Designing a minibinder for an Enterococcus helix-turn-helix protein

The target is a helix-turn-helix type 11 domain-containing protein from Enterococcus.

Target sequence: MEVKVNELSEKQLDELAKKIVVSIRKDREQEKKLFKKRAFHNAKLLMTNYHKLKAHSNAVEEHVEEVQGTFWEHKWLNLDVLMQNKAKSVKLMKHVDICLKAYEEMCKSSTKPEDLRKWRIINKRYIEAPFLSEDKLAEQLHVDRSTVNRNCKEALADLSVILFGIDMMNDW

Starting binder sequence: SIHFKEIKVLVILSNYLFEFMMYGAEPPEEMKKLMKEIEDNFDKLTQEEIKDKLNKIEDIFKKFFFGQ

Modelled complex:
């Protein structure tokens, strides 16, 4: 008995089409935001645990049989699965190391001094022992702690793009 | 210069492997073979040969994930 809706004018059809387009764009924007959040979270989780995951993947035996399944849950990394499965850790950390090398080379070739600083922060916080706090990095780099914190977040965001291909999501 | 180009190619190959890892599947054997040919022979292959192999890898990837 909403019969009036069945007799849509040309103006009403145009308004309906506009609402459909807006709804589609909203869904795409929500998907992009969630993907970026997961990618940043996963990059931070990987780097925070880099030392442990690398040590786990570097066991004496390199030829570990792959166990079925995945270490992903709704595109979120599952550290418990990774720490229980050497084969999955080896495959992931090979990818991470290649991407880290690429990021290092990009930062070293950049004309922006802050890019080299971003690499130095990631390297000293997560990759090469002794691991430094943000306070110690600020002291060594002669910048405010807030600058170190910002540069670290920017570096993790940069890495999330390299690691997870976020650039494909930006080419809509 | 050449070292940087090698790293870029390795990142591309690694991203393909990562997509299969996220899906929970092994790459097809033909894809693995092409990747290994690039990795083992990078210094011996011309840029055109590397691009040809990368195009073949992309075709296999599209067929696996998109049926194209």
């Amino acid at each position: 008995m909403e019969v009036k809706v069945n007799e849509l004018s040309e103006k009403q059809l145009d308004e309906l089409a506009k609402k459909i387009v807006v709804s589609i764009r909203k869904d795409r924007e929500q998907e992009k935001k969630l993907f970026k959040k997961r990618a940043f979270h996963n990059a931070k989780l990987l780097m925070t645990n880099y030392h442990k995951l690398k040590a786990h993947s570097n066991a004496v035996e390199e030829h570990v049989e792959e166990v079925q399944g995945t270490f992903w849950e709704h595109k979120w990394l599952n550290l418990d699965v990774l720490m229980q499965n050497k084969a999955k850790s080896v495959k992931l950390m090979k990818h991470v190391d290649i991407c880290l090398k690429a990021y290092e080379e990009m930062c070293k070739s950049s004309t922006k001094p802050e890019d080299l600083r971003k690499w130095r922060i990631i390297n000293k916080r997560y990759i090469e022992a002794p691991f430094l706090s943000e306070d110690k990095l600020a002291e060594q780099l002669h910048v405010d702690r807030s600058t170190v914190n910002r540069n670290c977040k920017e570096a993790l965001a940069d890495l999330s793009v390299i690691l997870f291909g976020i650039d494909m999501m930006n080419d809509w | 210069s050449i070292h940087f180009k090698e790293i870029k190619v390795l990142v591309i190959l690694s991203n393909y492997l990562f997509e299969f890892m996220m899906y929970g599947a092994e790459p097809p054997e033909e894809m693995k073979k092409l990747m290994k040919e690039i990795e083992d022979n990078f210094d011996k292959l011309t840029q055109e040969e590397i691009k040809d192999k990368l195009n073949k890898i992309e075709d296999i990837f599209k067929k696996f994930f998109f049926g194209q």

All structures and binding outcomes here are computed predictions, not measurements.

The first design applies L10->F + N15->D to the starting binder, our initial incumbent. Binder L10 grazes target I98, while N15 lies lightly against target H95, I162 and L163. With these changes, binding is expected to fall sharply. No reliable pose emerges. A charge beside nonpolar side chains could be costly, as could the bulkier ring, but the two effects cannot be separated.

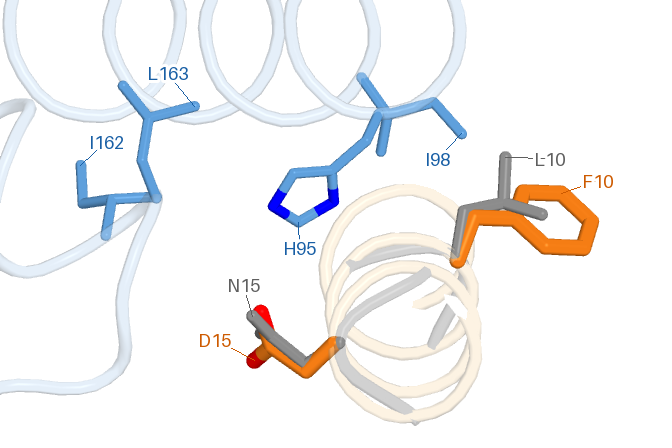
L10->F + N15->D near target H95, I98, I162 and L163, with old side chains gray, new ones orange and target residues blue. In every panel, a dashed line is a polar contact in that particular model; the text follows the consensus of the predictions, so the two can differ.

The next design makes F18->Q in the binder's first helix, where the phenylalanine rests on target L92, H95 and F164. The predicted outcome is a loss of affinity. The binder has no dependable placement, plausibly because a polar amide is a poor partner for this largely hydrophobic patch.

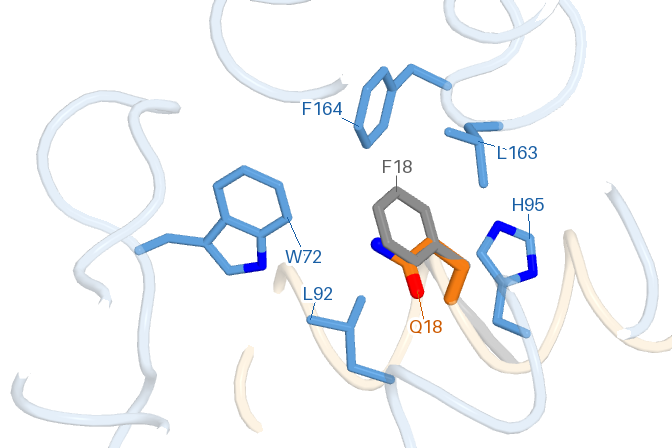
F18->Q beside target W72, L92, H95 and F164.

Binder M21 lies against target K91 and L92. The change M21->E leaves modelled binding about as it is, and the incumbent stays. The glutamate forms a salt bridge with K91, the pose shifts, and binder F4 reaches target M106. The ion pair may simply offset the lost nonpolar packing.

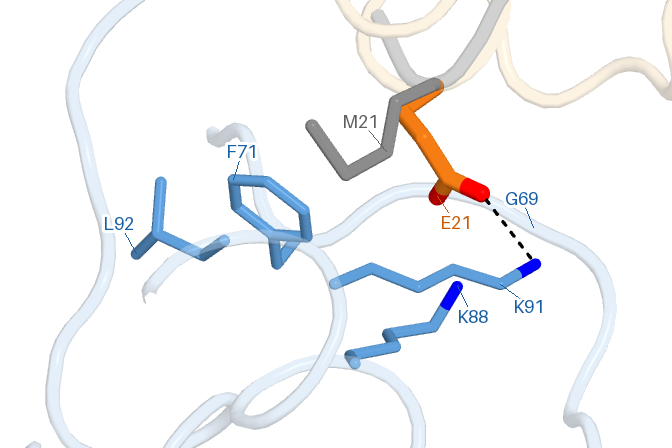
M21->E among target F71, K88, K91 and L92.

F18->L + E26->F alters both the ring on target L92, H95 and F164 and a loop glutamate that pairs with target K91. This binder is predicted to hold the target less well than the incumbent. Its pose is uncertain. Phenylalanine cannot keep the salt bridge, although this design alone cannot assign the blame.

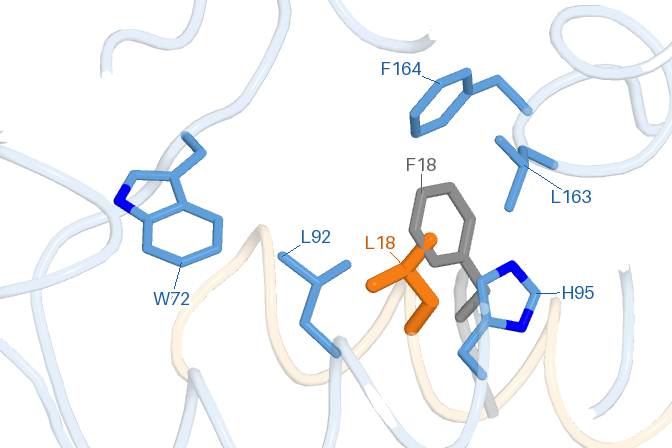
F18->L, from the design that also carries E26->F, near target L92, H95 and F164.

Now F18->L is made alone, again replacing the ring on target L92, H95 and F164. Of the two binders, the variant is predicted to be the better, and it becomes the incumbent. Leucine keeps H95 and F164 but leaves L92. The pose shifts, binder N15 hydrogen-bonds to the backbone of target G165, and binder F4 meets target M106. A smaller side chain that remains hydrophobic may let the helix settle more favorably. The comparison also implicates E26->F in the preceding loss.

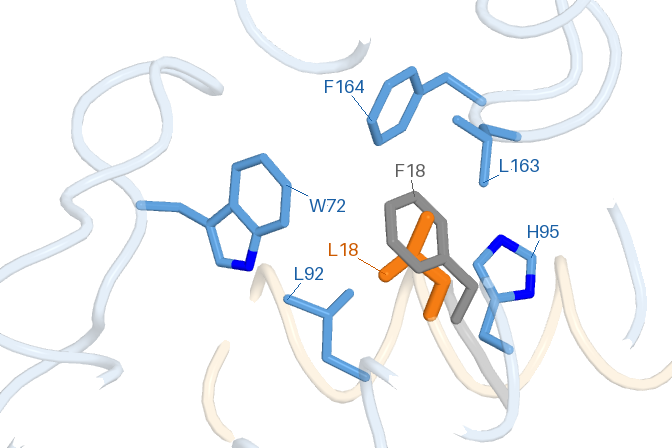
F18->L beside target W72, L92, H95 and F164.

The next design combines K8->H + L10->H + M22->Q + E58->R. Binder K8 rests on target W172, L10 skims I98, and M22 lies on W72; E58, in the third helix, has no lasting partner. Binding is expected to rise greatly, and all four changes are carried forward.

R58 now packs against target M169 and D171, forms a salt bridge with D171 and hydrogen-bonds to the N170 backbone. Q22 stays on W72, while the histidines make only glancing contact. Binder F4 and I12 pick up W172, though the contacts to target M106 and G165, and that of binder M21 to L92, disappear. Reversing a charge near the target's acidic D171 is an attractive explanation, but no change is tested alone.

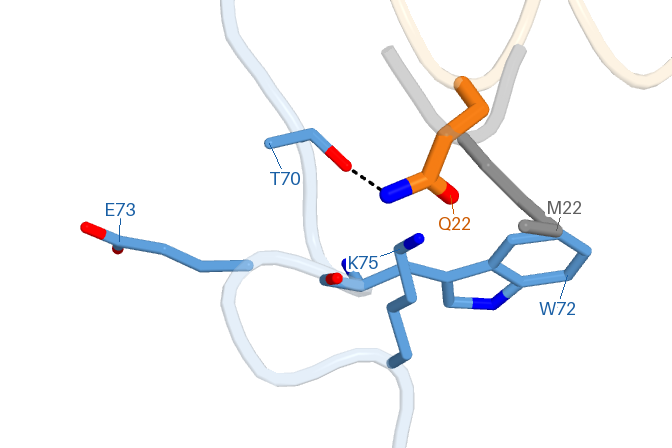
M22->Q near target T70, W72, E73 and K75.

I7->V trims a binder side chain that lies across target K101, A102 and E105. The predicted result is lower affinity. Valine retains A102 and E105 but loses K101, and new contacts from binder H8 to target M106 and from V11 to I162 do not compensate. Isoleucine's extra carbon probably helps it reach the nonpolar stem of the lysine.

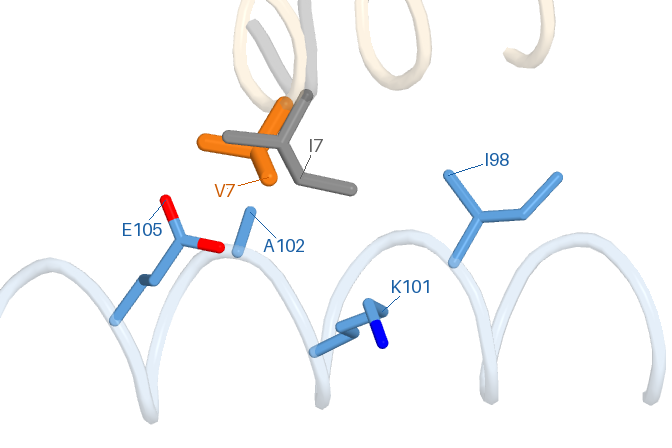
I7->V facing target I98, K101, A102 and E105.

In the incumbent, binder F4 sits on target W172, and M21 touches F71, K88 and K91. F4->M + M21->L strengthens predicted binding, giving a new incumbent. M4 keeps W172, and L21 adds L92 to the former partners, although binder R58 loses its hydrogen bond to N170. Branched leucine may fill this patch better, but the credit could also belong to M4.

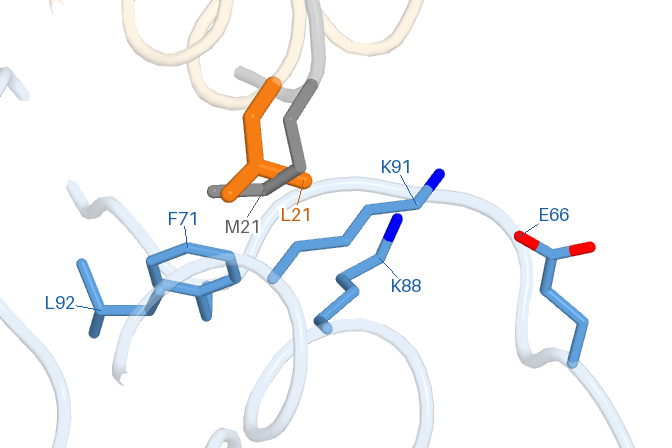
M21->L among target F71, K88, K91 and L92.

I12->R + K62->L replaces the binder's isoleucine on target W172 and its lysine on target M169. The variant is modelled to bind far worse than the incumbent, with no trustworthy pose. Arginine may fit poorly where a compact hydrophobic group sat, and leucine may lack the lysine's reach; either could be responsible.

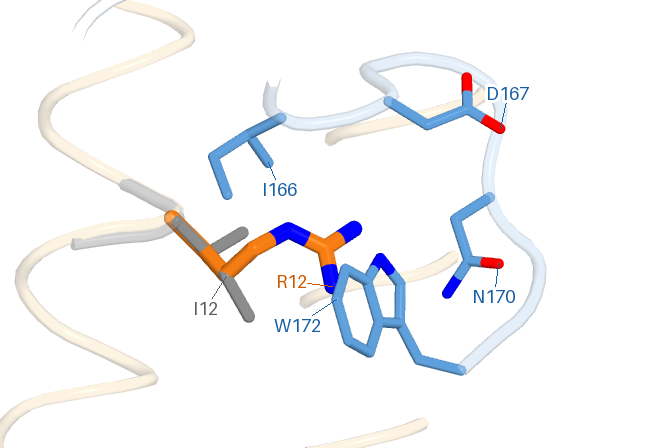
I12->R near target I166, D167, N170 and W172.

R58->W + F61->Y acts on the third helix, where binder R58 touches target M169 and pairs with D171, and F61 lies on M168 and M169. Between variant and incumbent, the prediction strongly favors the incumbent. The variant cannot be placed with confidence. Tryptophan gives up the salt bridge and tyrosine brings a hydroxyl toward the methionines, so both are plausible liabilities.

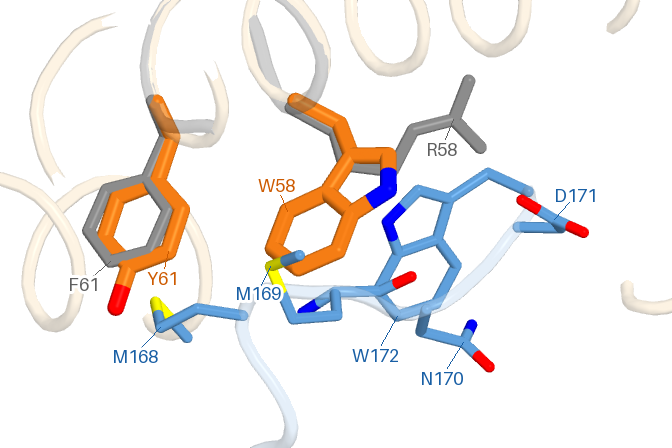
R58->W + F61->Y beside target M168, M169, D171 and W172.

Consider S14->Q + L18->E + Q22->V + R58->L. Binder S14 hydrogen-bonds to target H95 and touches I98, and L18 rests on H95 and F164. Q22 lies on W72 and has a backbone hydrogen bond to T70, while R58 engages M169 and D171. Binding is expected to drop steeply. No clear pose is found. A charge in the hydrophobic patch at position 18 would fit the earlier glutamine result, but the loss of the arginine and the other changes may matter too.

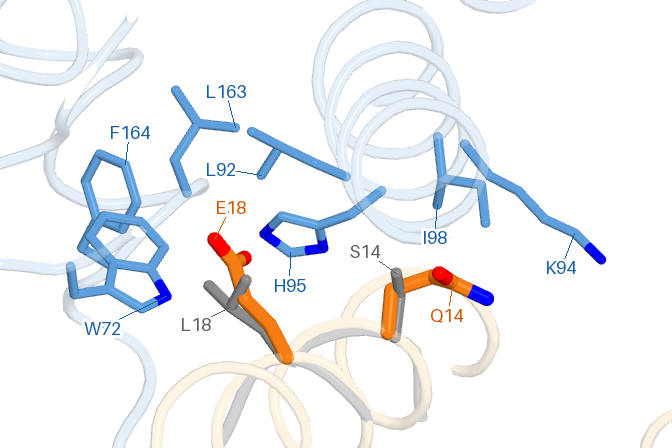
S14->Q + L18->E near target L92, H95, I98 and F164.

Next comes N15->Q + Y16->V + L18->H + L21->W. Binder N15 touches target H95, I166 and M168 and hydrogen-bonds to the I162 backbone; Y16 packs on M168 and bonds to its backbone. L18 meets H95 and F164, and L21 meets F71, K88, K91 and L92. The predicted outcome is a large loss of affinity. The pose is unresolved. Hydrogen bonds to a backbone depend on precise reach, which the first two changes disturb, and tryptophan may crowd its site, but no single cause is established.

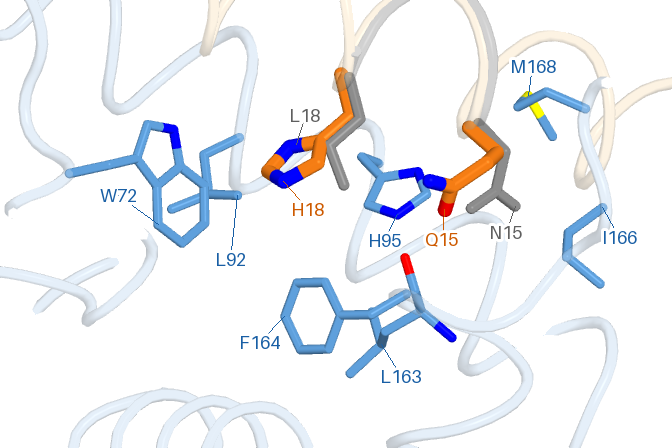
N15->Q + L18->H near target H95, F164, I166 and M168.

In E6->Q + L18->F + Q47->N + R58->K, binder E6 and Q47 start without steady partners, L18 touches target H95 and F164, and R58 holds M169 and D171. The combination greatly weakens modelled binding. Positions 6 and 47 remain unengaged. F18 adds target W72 and L92, but the pose shifts, and binder V11, I12 and S14 lose packing on C99, W172 and H95, respectively. K58 makes no lasting contact, suggesting that positive charge alone cannot replace arginine's longer, flat-tipped side chain.

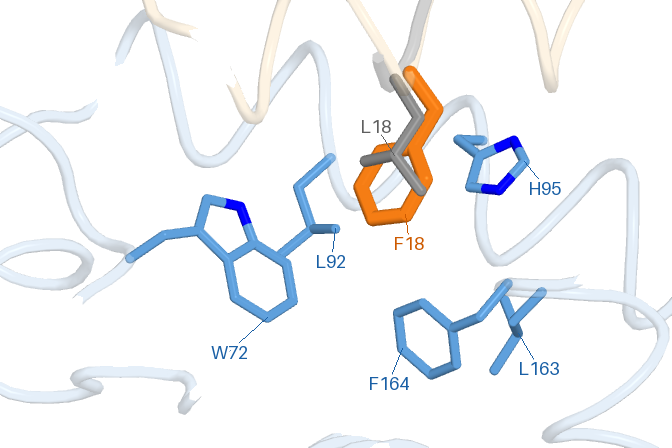
L18->F beside target W72, L92, H95 and F164.

E6->Q + I7->V + Q22->M + R58->K changes the unengaged binder E6, along with I7 on target K101, A102 and E105, Q22 on T70 and W72, and R58 on M169 and D171. This binder is predicted to grip much less well than the incumbent. V7 keeps only A102, M22 moves to target H74 and L77, and neither Q6 nor K58 finds a partner. In the shifted pose, binder N15 loses I166, Y16 its bond to M168, and L21 its contact with F71. Valine, already unfavorable alone, probably contributes.

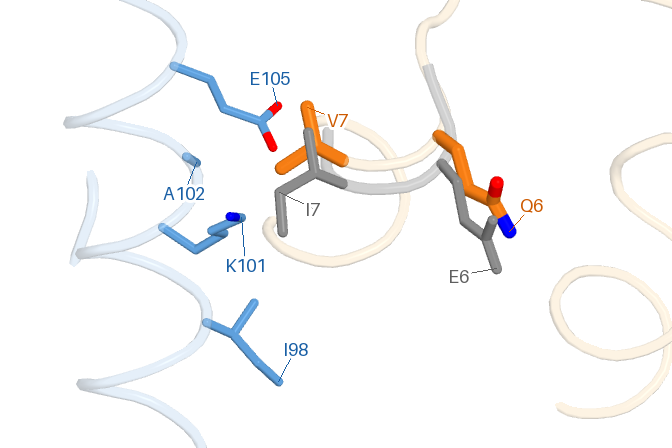
E6->Q + I7->V near target I98, K101, A102 and E105.

Y16->E + L18->A + E26->D + R58->Q replaces the binder's tyrosine on target M168, leucine on H95 and F164, glutamate paired with K91, and arginine on M169 and D171. Of the two binders, the incumbent is predicted to be far stronger. The variant has no convincing pose. Every replacement is smaller than the original, so packing and salt bridges may be lost together.

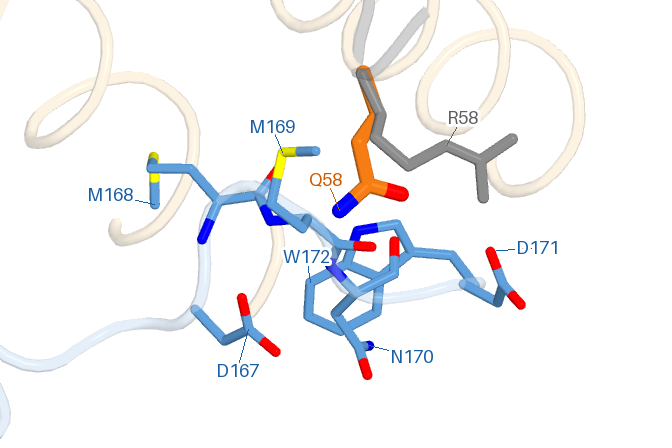
R58->Q near target M169, N170, D171 and W172.

F61->Y + F66->H alters two binder rings, the first on target M168 and M169 and the second on M169. Binding is expected to decrease greatly. Neither new residue keeps a steady contact, and binder N15 and Y16 also let go of M168. New contacts from binder I2, L18 and E19 to target W172, W72 and I166, respectively, do not make up the difference. The methionines appear to prefer nonpolar rings, though neither change is isolated.

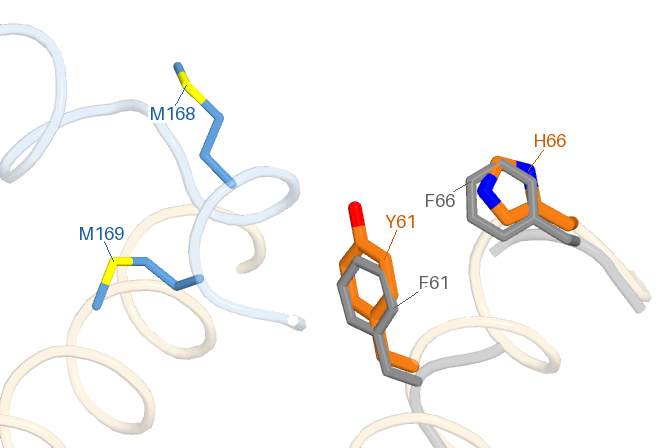
F61->Y + F66->H beside target M168 and M169.

The best design is therefore the incumbent, carrying F4->M + K8->H + L10->H + F18->L + M21->L + M22->Q + E58->R. It has a confidently modelled interface and is predicted to bind far better than the start.

Final binder sequence: SIHMKEIHVHVILSNYLLEFLQYGAEPPEEMKKLMKEIEDNFDKLTQEEIKDKLNKIRDIFKKFFFGQ

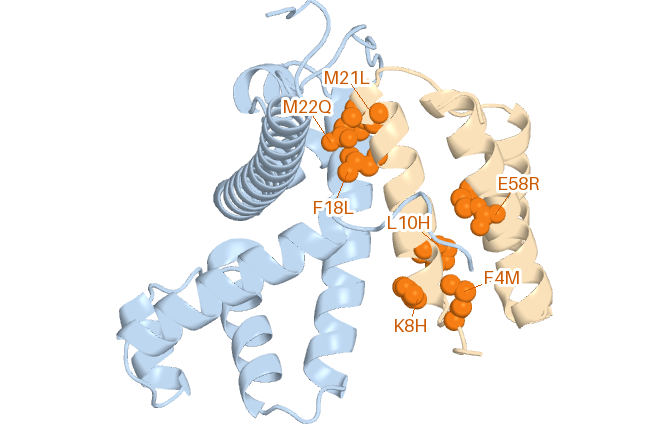
The final complex, with the target pale blue, the binder pale orange and the side chains that differ from the start as orange spheres.

The predictions favor a binder whose first helix lays hydrophobic side chains along the target: isoleucine rather than valine at 7, against K101, A102 and E105; V11 on I98 and C99; and leucine rather than phenylalanine or glutamine at 18, against H95 and F164. L21 fits beside F71 and L92, although glutamate is tolerated there in the starting binder. Binder S14, N15 and Y16 supply hydrogen bonds to target H95 and the backbones of I162 and M168, and E26 supplies an acidic partner for K91.

At the target's C-terminal loop, the favored design surrounds W172 with binder M4, I12, K51, L54 and N55, covers the methionines with F61, K62 and F66, and pairs R58 with D171. The predictions argue for avoiding polar groups at 18, more polar rings at 61 and 66, and removal of either salt bridge, even by putting lysine at 58. The evidence is firmest at positions 7 and 18, where changes are tested alone; most of the rest is inferred from combinations.